Antibody substitutions at the surface of a MerR-family regulator

The target, a MerR-family DNA-binding transcriptional regulator from Desulfovibrionaceae (possibly a single domain): MSRTYRIGQVARKLDVNTSVLRYWETEFPQIHPIRTRSGQRLYTEEHIKTLRMIQYLVYDEGLTIEGARKRLRERSQLQPIKEKIDAEQSAHVQTRALKLQIIDELLDMKRILEGKK

The starting antibody Fv: VH: EVQLVESGGGLVQPGGSLRLSCAASGFTLSNHWVHWVRQAPGKGLEWVASINTRYGNTYYADSVKGRFTISADTSKNTAYLQMNSLRAEDTAVYYCARELPGEEPHGYNVLAYWGQGTLVTVSS VL: DIQMTQSPSSLSASVGDRVTITCRASQSIDDRLAWYQQKPGKAPKLLIYSAKYLASGVPSRFSGSRSGTDFTLTISSLQPEDFATYYCQQGVSPKTPWTFGQGTKVEIK

The site spans target residues Asp15 to Trp24, Tyr56 to Ile65, and helical positions including Lys84, Glu88 and His92. Antibody residues are marked HC (heavy chain) or LC (light chain) and numbered sequentially along each chain; unmarked residues are the target's. Every structure and outcome here is a computer prediction, not a measurement. Each step is compared with the parent sequence, the best design so far.

What happens with HC p.Tyr55Gln and HC p.Tyr108Phe? Predicted binding is greatly reduced, and no reliable pose emerges. In the parent, HC Tyr55 in CDR-H2 lies against Tyr56, Asp60, Lys84 and Glu88, while HC Tyr108 in CDR-H3 touches Val58 and Tyr59. Phenylalanine keeps a ring and glutamine does not, making HC position 55 the likelier cause.

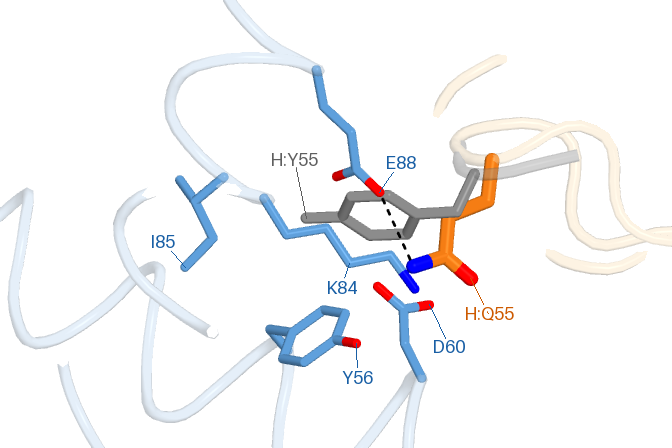
HC p.Tyr55Gln near Tyr56, Asp60, Lys84 and Glu88, with the old side chain gray, the new orange and target residues blue. Only one of the repeated predictions is pictured each time, with dashes for its possible hydrogen bonds; the discussion ignores those that don't recur across predictions.

How do HC p.Gly102Ser and HC p.Pro105Tyr fare in CDR-H3? They score far below the parent, without a dependable pose. The HC Gly102 backbone hydrogen-bonds to Asn17 and Tyr59, and HC Pro105 rests on Ser19 and Tyr23. Glycine permits unusual backbone angles and proline restricts them, so either substitution could reshape the loop.

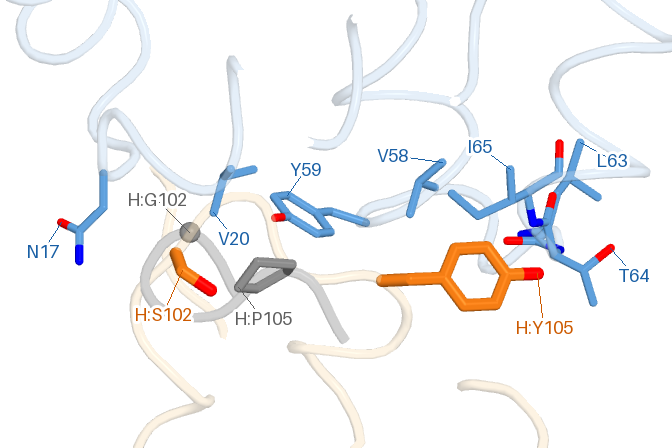
HC p.Gly102Ser and HC p.Pro105Tyr overlaid on the parent pose, near Asn17, Val20 and Tyr59.

What follows from HC p.Pro101Ile with LC p.Arg32Thr? The pair is expected to enhance affinity and is carried forward. Isoleucine keeps proline's contact with Tyr59, but threonine in CDR-L1 loses arginine's hydrogen bonds to the Gly62 and Leu63 backbone. The HC Glu104 backbone gains a bond to Tyr59 and HC Tyr108 reaches Gly62, while HC Glu103 releases Asn17 and LC Lys95 leaves Glu61. These exchanges do not clearly explain the result.

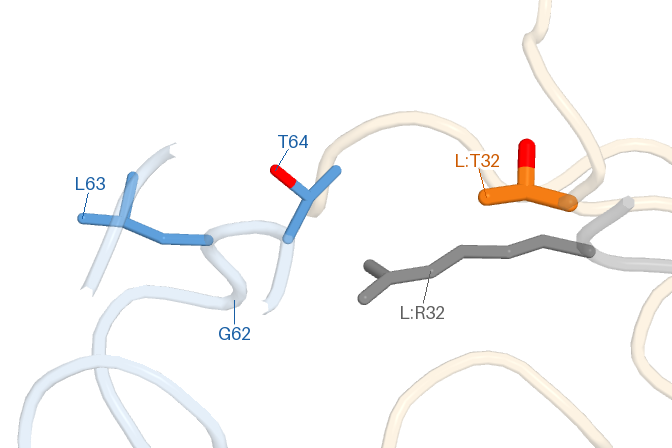
LC p.Arg32Thr beside Gly62, Leu63 and Thr64.

What about HC p.Asn52Asp, HC p.Pro105Thr and HC p.His106Asp? This is a much poorer predicted binder, with no trustworthy pose. HC Asn52 in CDR-H2 hydrogen-bonds to Asp60, which would probably repel an aspartate. HC Pro105's contacts with Val20, Tyr23 and Trp24 are also at stake, whereas HC His106 only grazes the target.

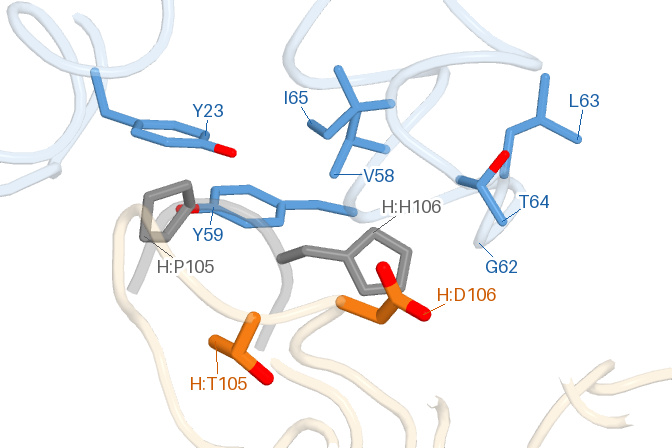
HC p.Pro105Thr and HC p.His106Asp overlaid on the parent pose, near Tyr23, Tyr59 and Ile65.

Where do HC p.Ser30Arg and LC p.Thr32Arg lead? Predicted binding is improved, and both enter the parent sequence. Serine in CDR-H1 made no lasting contact, whereas the long, positive arginine forms a salt bridge with Glu88 and both bonds to and leans on His92. The restored LC Arg32 bonds to the Gly62 backbone. Either could contribute, as could renewed contacts with Asp15, Asn17 and Glu61, although HC Arg54 loses its salt bridge to Asp60.

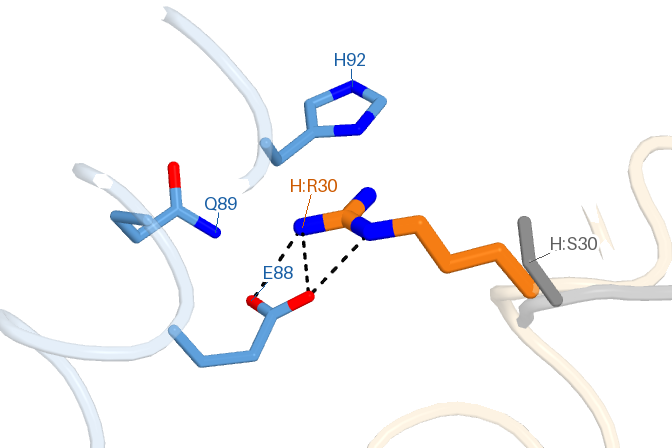
HC p.Ser30Arg beside Glu88, Gln89 and His92.

How does the design respond to HC p.Arg30Tyr, HC p.Tyr108Phe and LC p.Pro94Gly? It scores below the parent. HC Tyr30 still touches Glu88 and His92, but a neutral hydrogen bond replaces the salt bridge. HC Phe108 retains Val58 and Tyr59, while glycine in CDR-L3 gives up proline's contact with Gly62. The lost charge or the lost proline may be responsible.

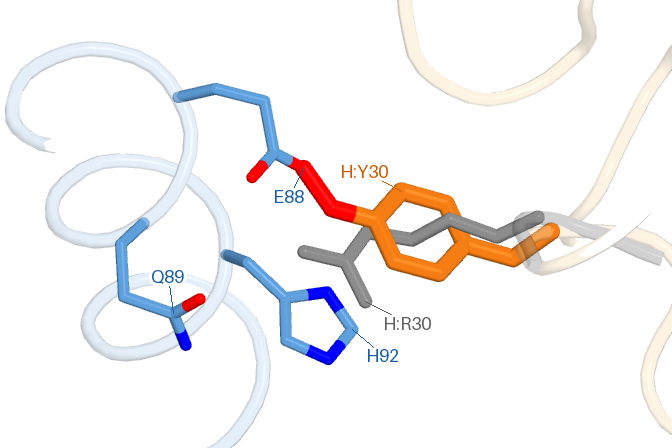
HC p.Arg30Tyr beside Glu88, Gln89 and His92.

What is the effect of HC p.Glu104Lys with HC p.Pro105Thr? The result is a large predicted loss, with no convincing pose. HC Glu104 only brushes Val20 and Tyr59, whereas HC Pro105 sits against Val20 and Tyr23. Losing the rigid ring is a plausible cause, though the charge reversal could also matter.

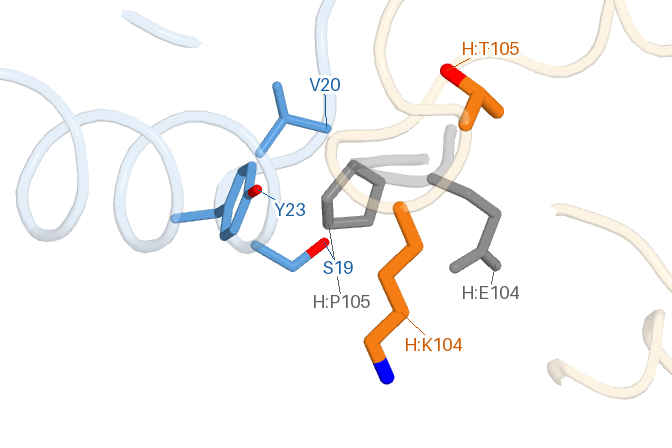
HC p.Glu104Lys and HC p.Pro105Thr overlaid on the parent pose, near Ser19, Val20 and Tyr23.

What comes of HC p.Glu99Leu, HC p.Ile101Ser and LC p.Lys95Arg? The variant is a better predicted binder and becomes the parent sequence. Neither residue at HC position 99 holds the target, and serine touches Tyr59 as isoleucine did. In CDR-L3, arginine keeps lysine's contact with Glu61 and adds hydrogen bonds to Tyr56 and the Asp60 backbone. Its branched, donor-rich tip is the most visible explanation, but it is not tested alone.

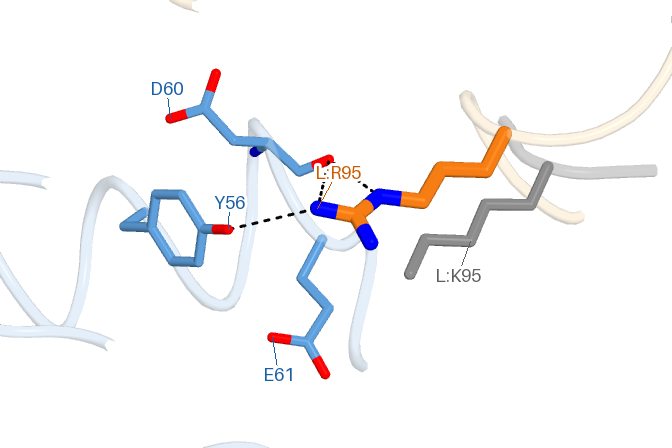
LC p.Lys95Arg beside Tyr56, Asp60 and Glu61.

How do HC p.Glu103Asp and HC p.Tyr108Phe compare? Predicted binding is essentially unchanged, so the parent stays. HC position 103 bonds to Asn17 through its backbone, which aspartate preserves. Phenylalanine keeps Val58 and Tyr59 and adds Ile65, while LC Arg95 comes near the like-charged Lys84. The HC Tyr108 hydroxyl seems dispensable, pointing to the accompanying substitutions in the earlier losses.

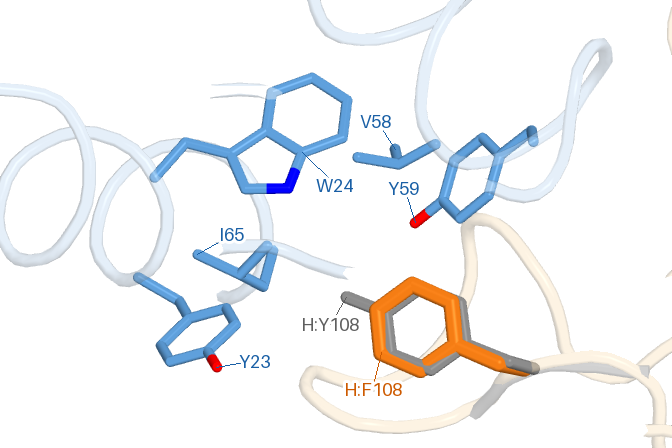
HC p.Tyr108Phe near Tyr23, Val58, Tyr59 and Ile65.

What do HC p.Arg54His and HC p.Tyr55Met bring? They are expected to reduce affinity sharply, and the pose is uncertain. HC Arg54 now pairs with Glu88, which the shorter, mostly neutral histidine would struggle to do. Methionine, like glutamine earlier, probably cannot replace the broad ring lying across Tyr56, Asp60, Lys84 and Glu88.

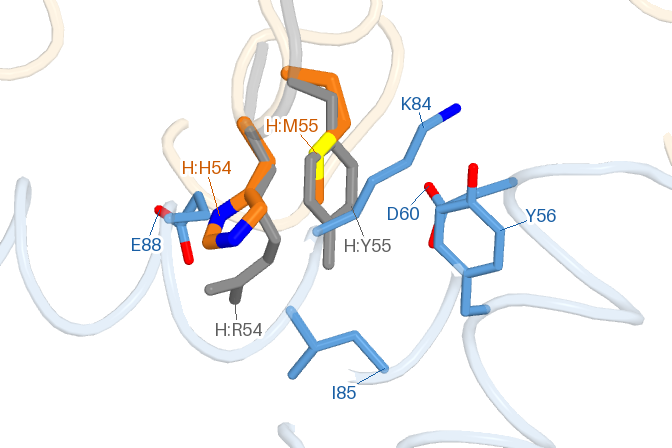
HC p.Arg54His and HC p.Tyr55Met overlaid on the parent pose, near Tyr56, Asp60, Lys84 and Glu88.

What happens with HC p.Asn52Lys and HC p.Pro105Gly? Predicted binding falls steeply, and no pose is credible. Lysine complements Asp60 in charge but may be too long to replace asparagine's hydrogen bond. Glycine removes the ring resting on Tyr23 and probably loosens the loop.

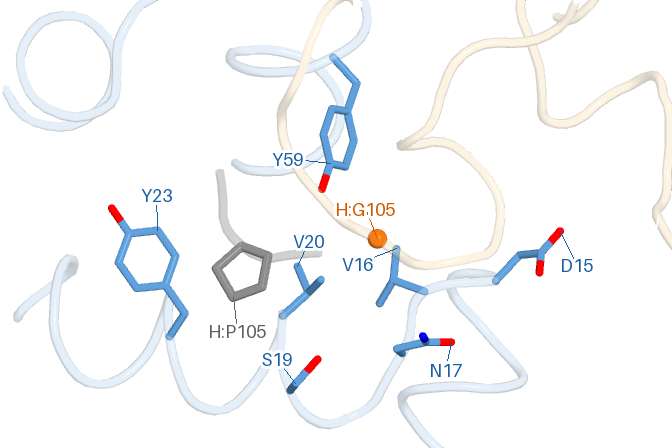
HC p.Pro105Gly overlaid on the parent pose, near Ser19, Val20 and Tyr23.

How do HC p.Arg54Lys and HC p.Glu104Lys perform? They score about level with the parent, which is retained. HC Lys54 touches Glu88 without arginine's salt bridge, and HC position 104 still only skims Val20. This tolerance suggests that HC Tyr55 and HC Pro105 mattered more when replaced alongside these positions.

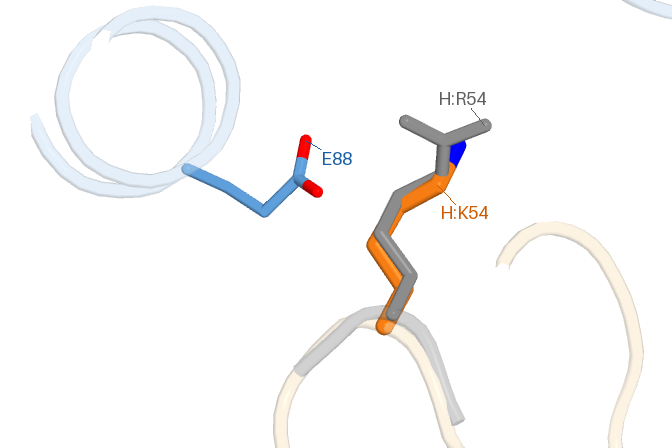
HC p.Arg54Lys beside Glu88.

What results from HC p.Asn52Trp with HC p.Ser101Asp? The pair gives a large predicted loss and no reliable pose. Tryptophan may crowd the spot where asparagine bonds to Asp60. HC position 101 has accepted proline, isoleucine and serine against Tyr59, but a charge there could be costly.

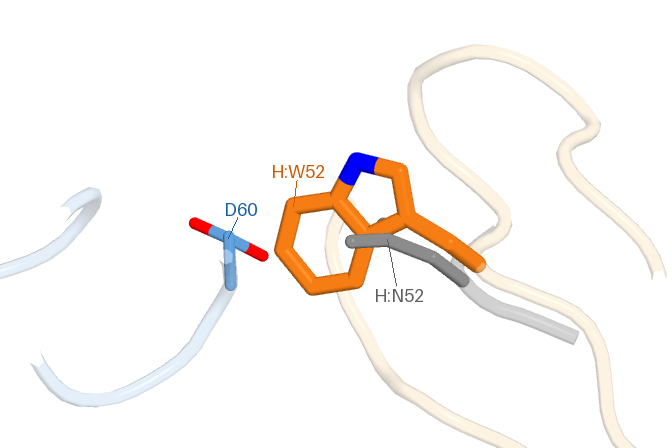
HC p.Asn52Trp overlaid on the parent pose, beside Asp60.

Where do HC p.Arg30Ser, LC p.Pro94Val and LC p.Arg95Ser leave the design? It scores far below the parent. HC Ser30 loses Glu88 and His92, LC Ser95 loses Tyr56, Asp60 and Glu61, and valine only brushes Gly62, where proline rested. HC Asn31 also stops leaning on Asp15. The serines are probably too short to replace the arginines, though the three effects cannot be separated.

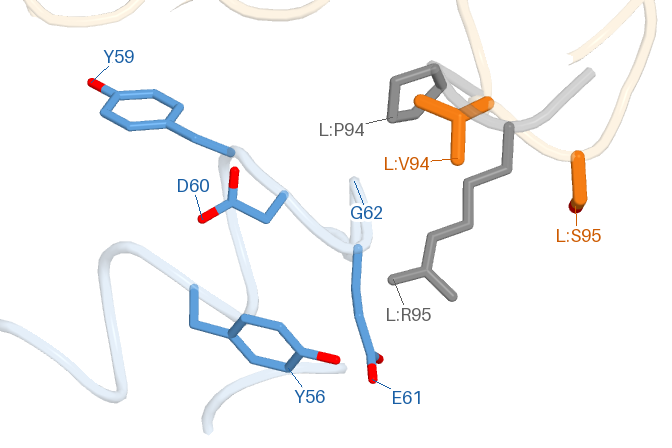
LC p.Pro94Val and LC p.Arg95Ser near Tyr56, Asp60, Glu61 and Gly62.

The best design carries HC p.Ser30Arg, HC p.Glu99Leu, HC p.Pro101Ser and LC p.Lys95Arg, and is a far better predicted binder than the start, with a confidently modelled interface: VH: EVQLVESGGGLVQPGGSLRLSCAASGFTLRNHWVHWVRQAPGKGLEWVASINTRYGNTYYADSVKGRFTISADTSKNTAYLQMNSLRAEDTAVYYCARLLSGEEPHGYNVLAYWGQGTLVTVSS VL: DIQMTQSPSSLSASVGDRVTITCRASQSIDDRLAWYQQKPGKAPKLLIYSAKYLASGVPSRFSGSRSGTDFTLTISSLQPEDFATYYCQQGVSPRTPWTFGQGTKVEIK

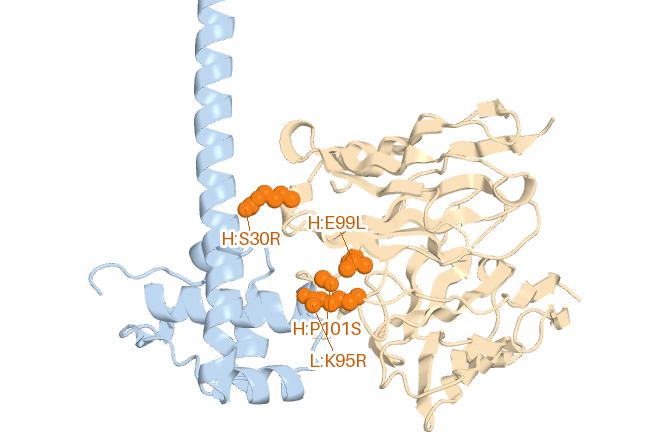
The final complex, with the target pale blue, the binder pale orange and side chains differing from the start as orange spheres.

For this target, the predictions favor long, positive hydrogen-bond donors near its acidic patches: HC Arg30 at Glu88 and His92, and LC Arg95 at Tyr56, Asp60 and Glu61. They also favor a compact, neutral HC Asn52 at Asp60, the aromatic HC Tyr55 beside it, and rings at HC position 108 on Val58 and Tyr59 and at LC Pro94 on Gly62. HC Gly102 and HC Pro105 appear to shape CDR-H3 against Asn17 and Tyr23, while HC positions 54, 103 and 104 allow some variation.

The changes to avoid are charge or bulk at HC position 52, loss of the ring at HC position 55, replacement of that glycine or either proline, and shortening of HC Arg30 and LC Arg95. Because every step combines substitutions, each of these preferences remains an inference.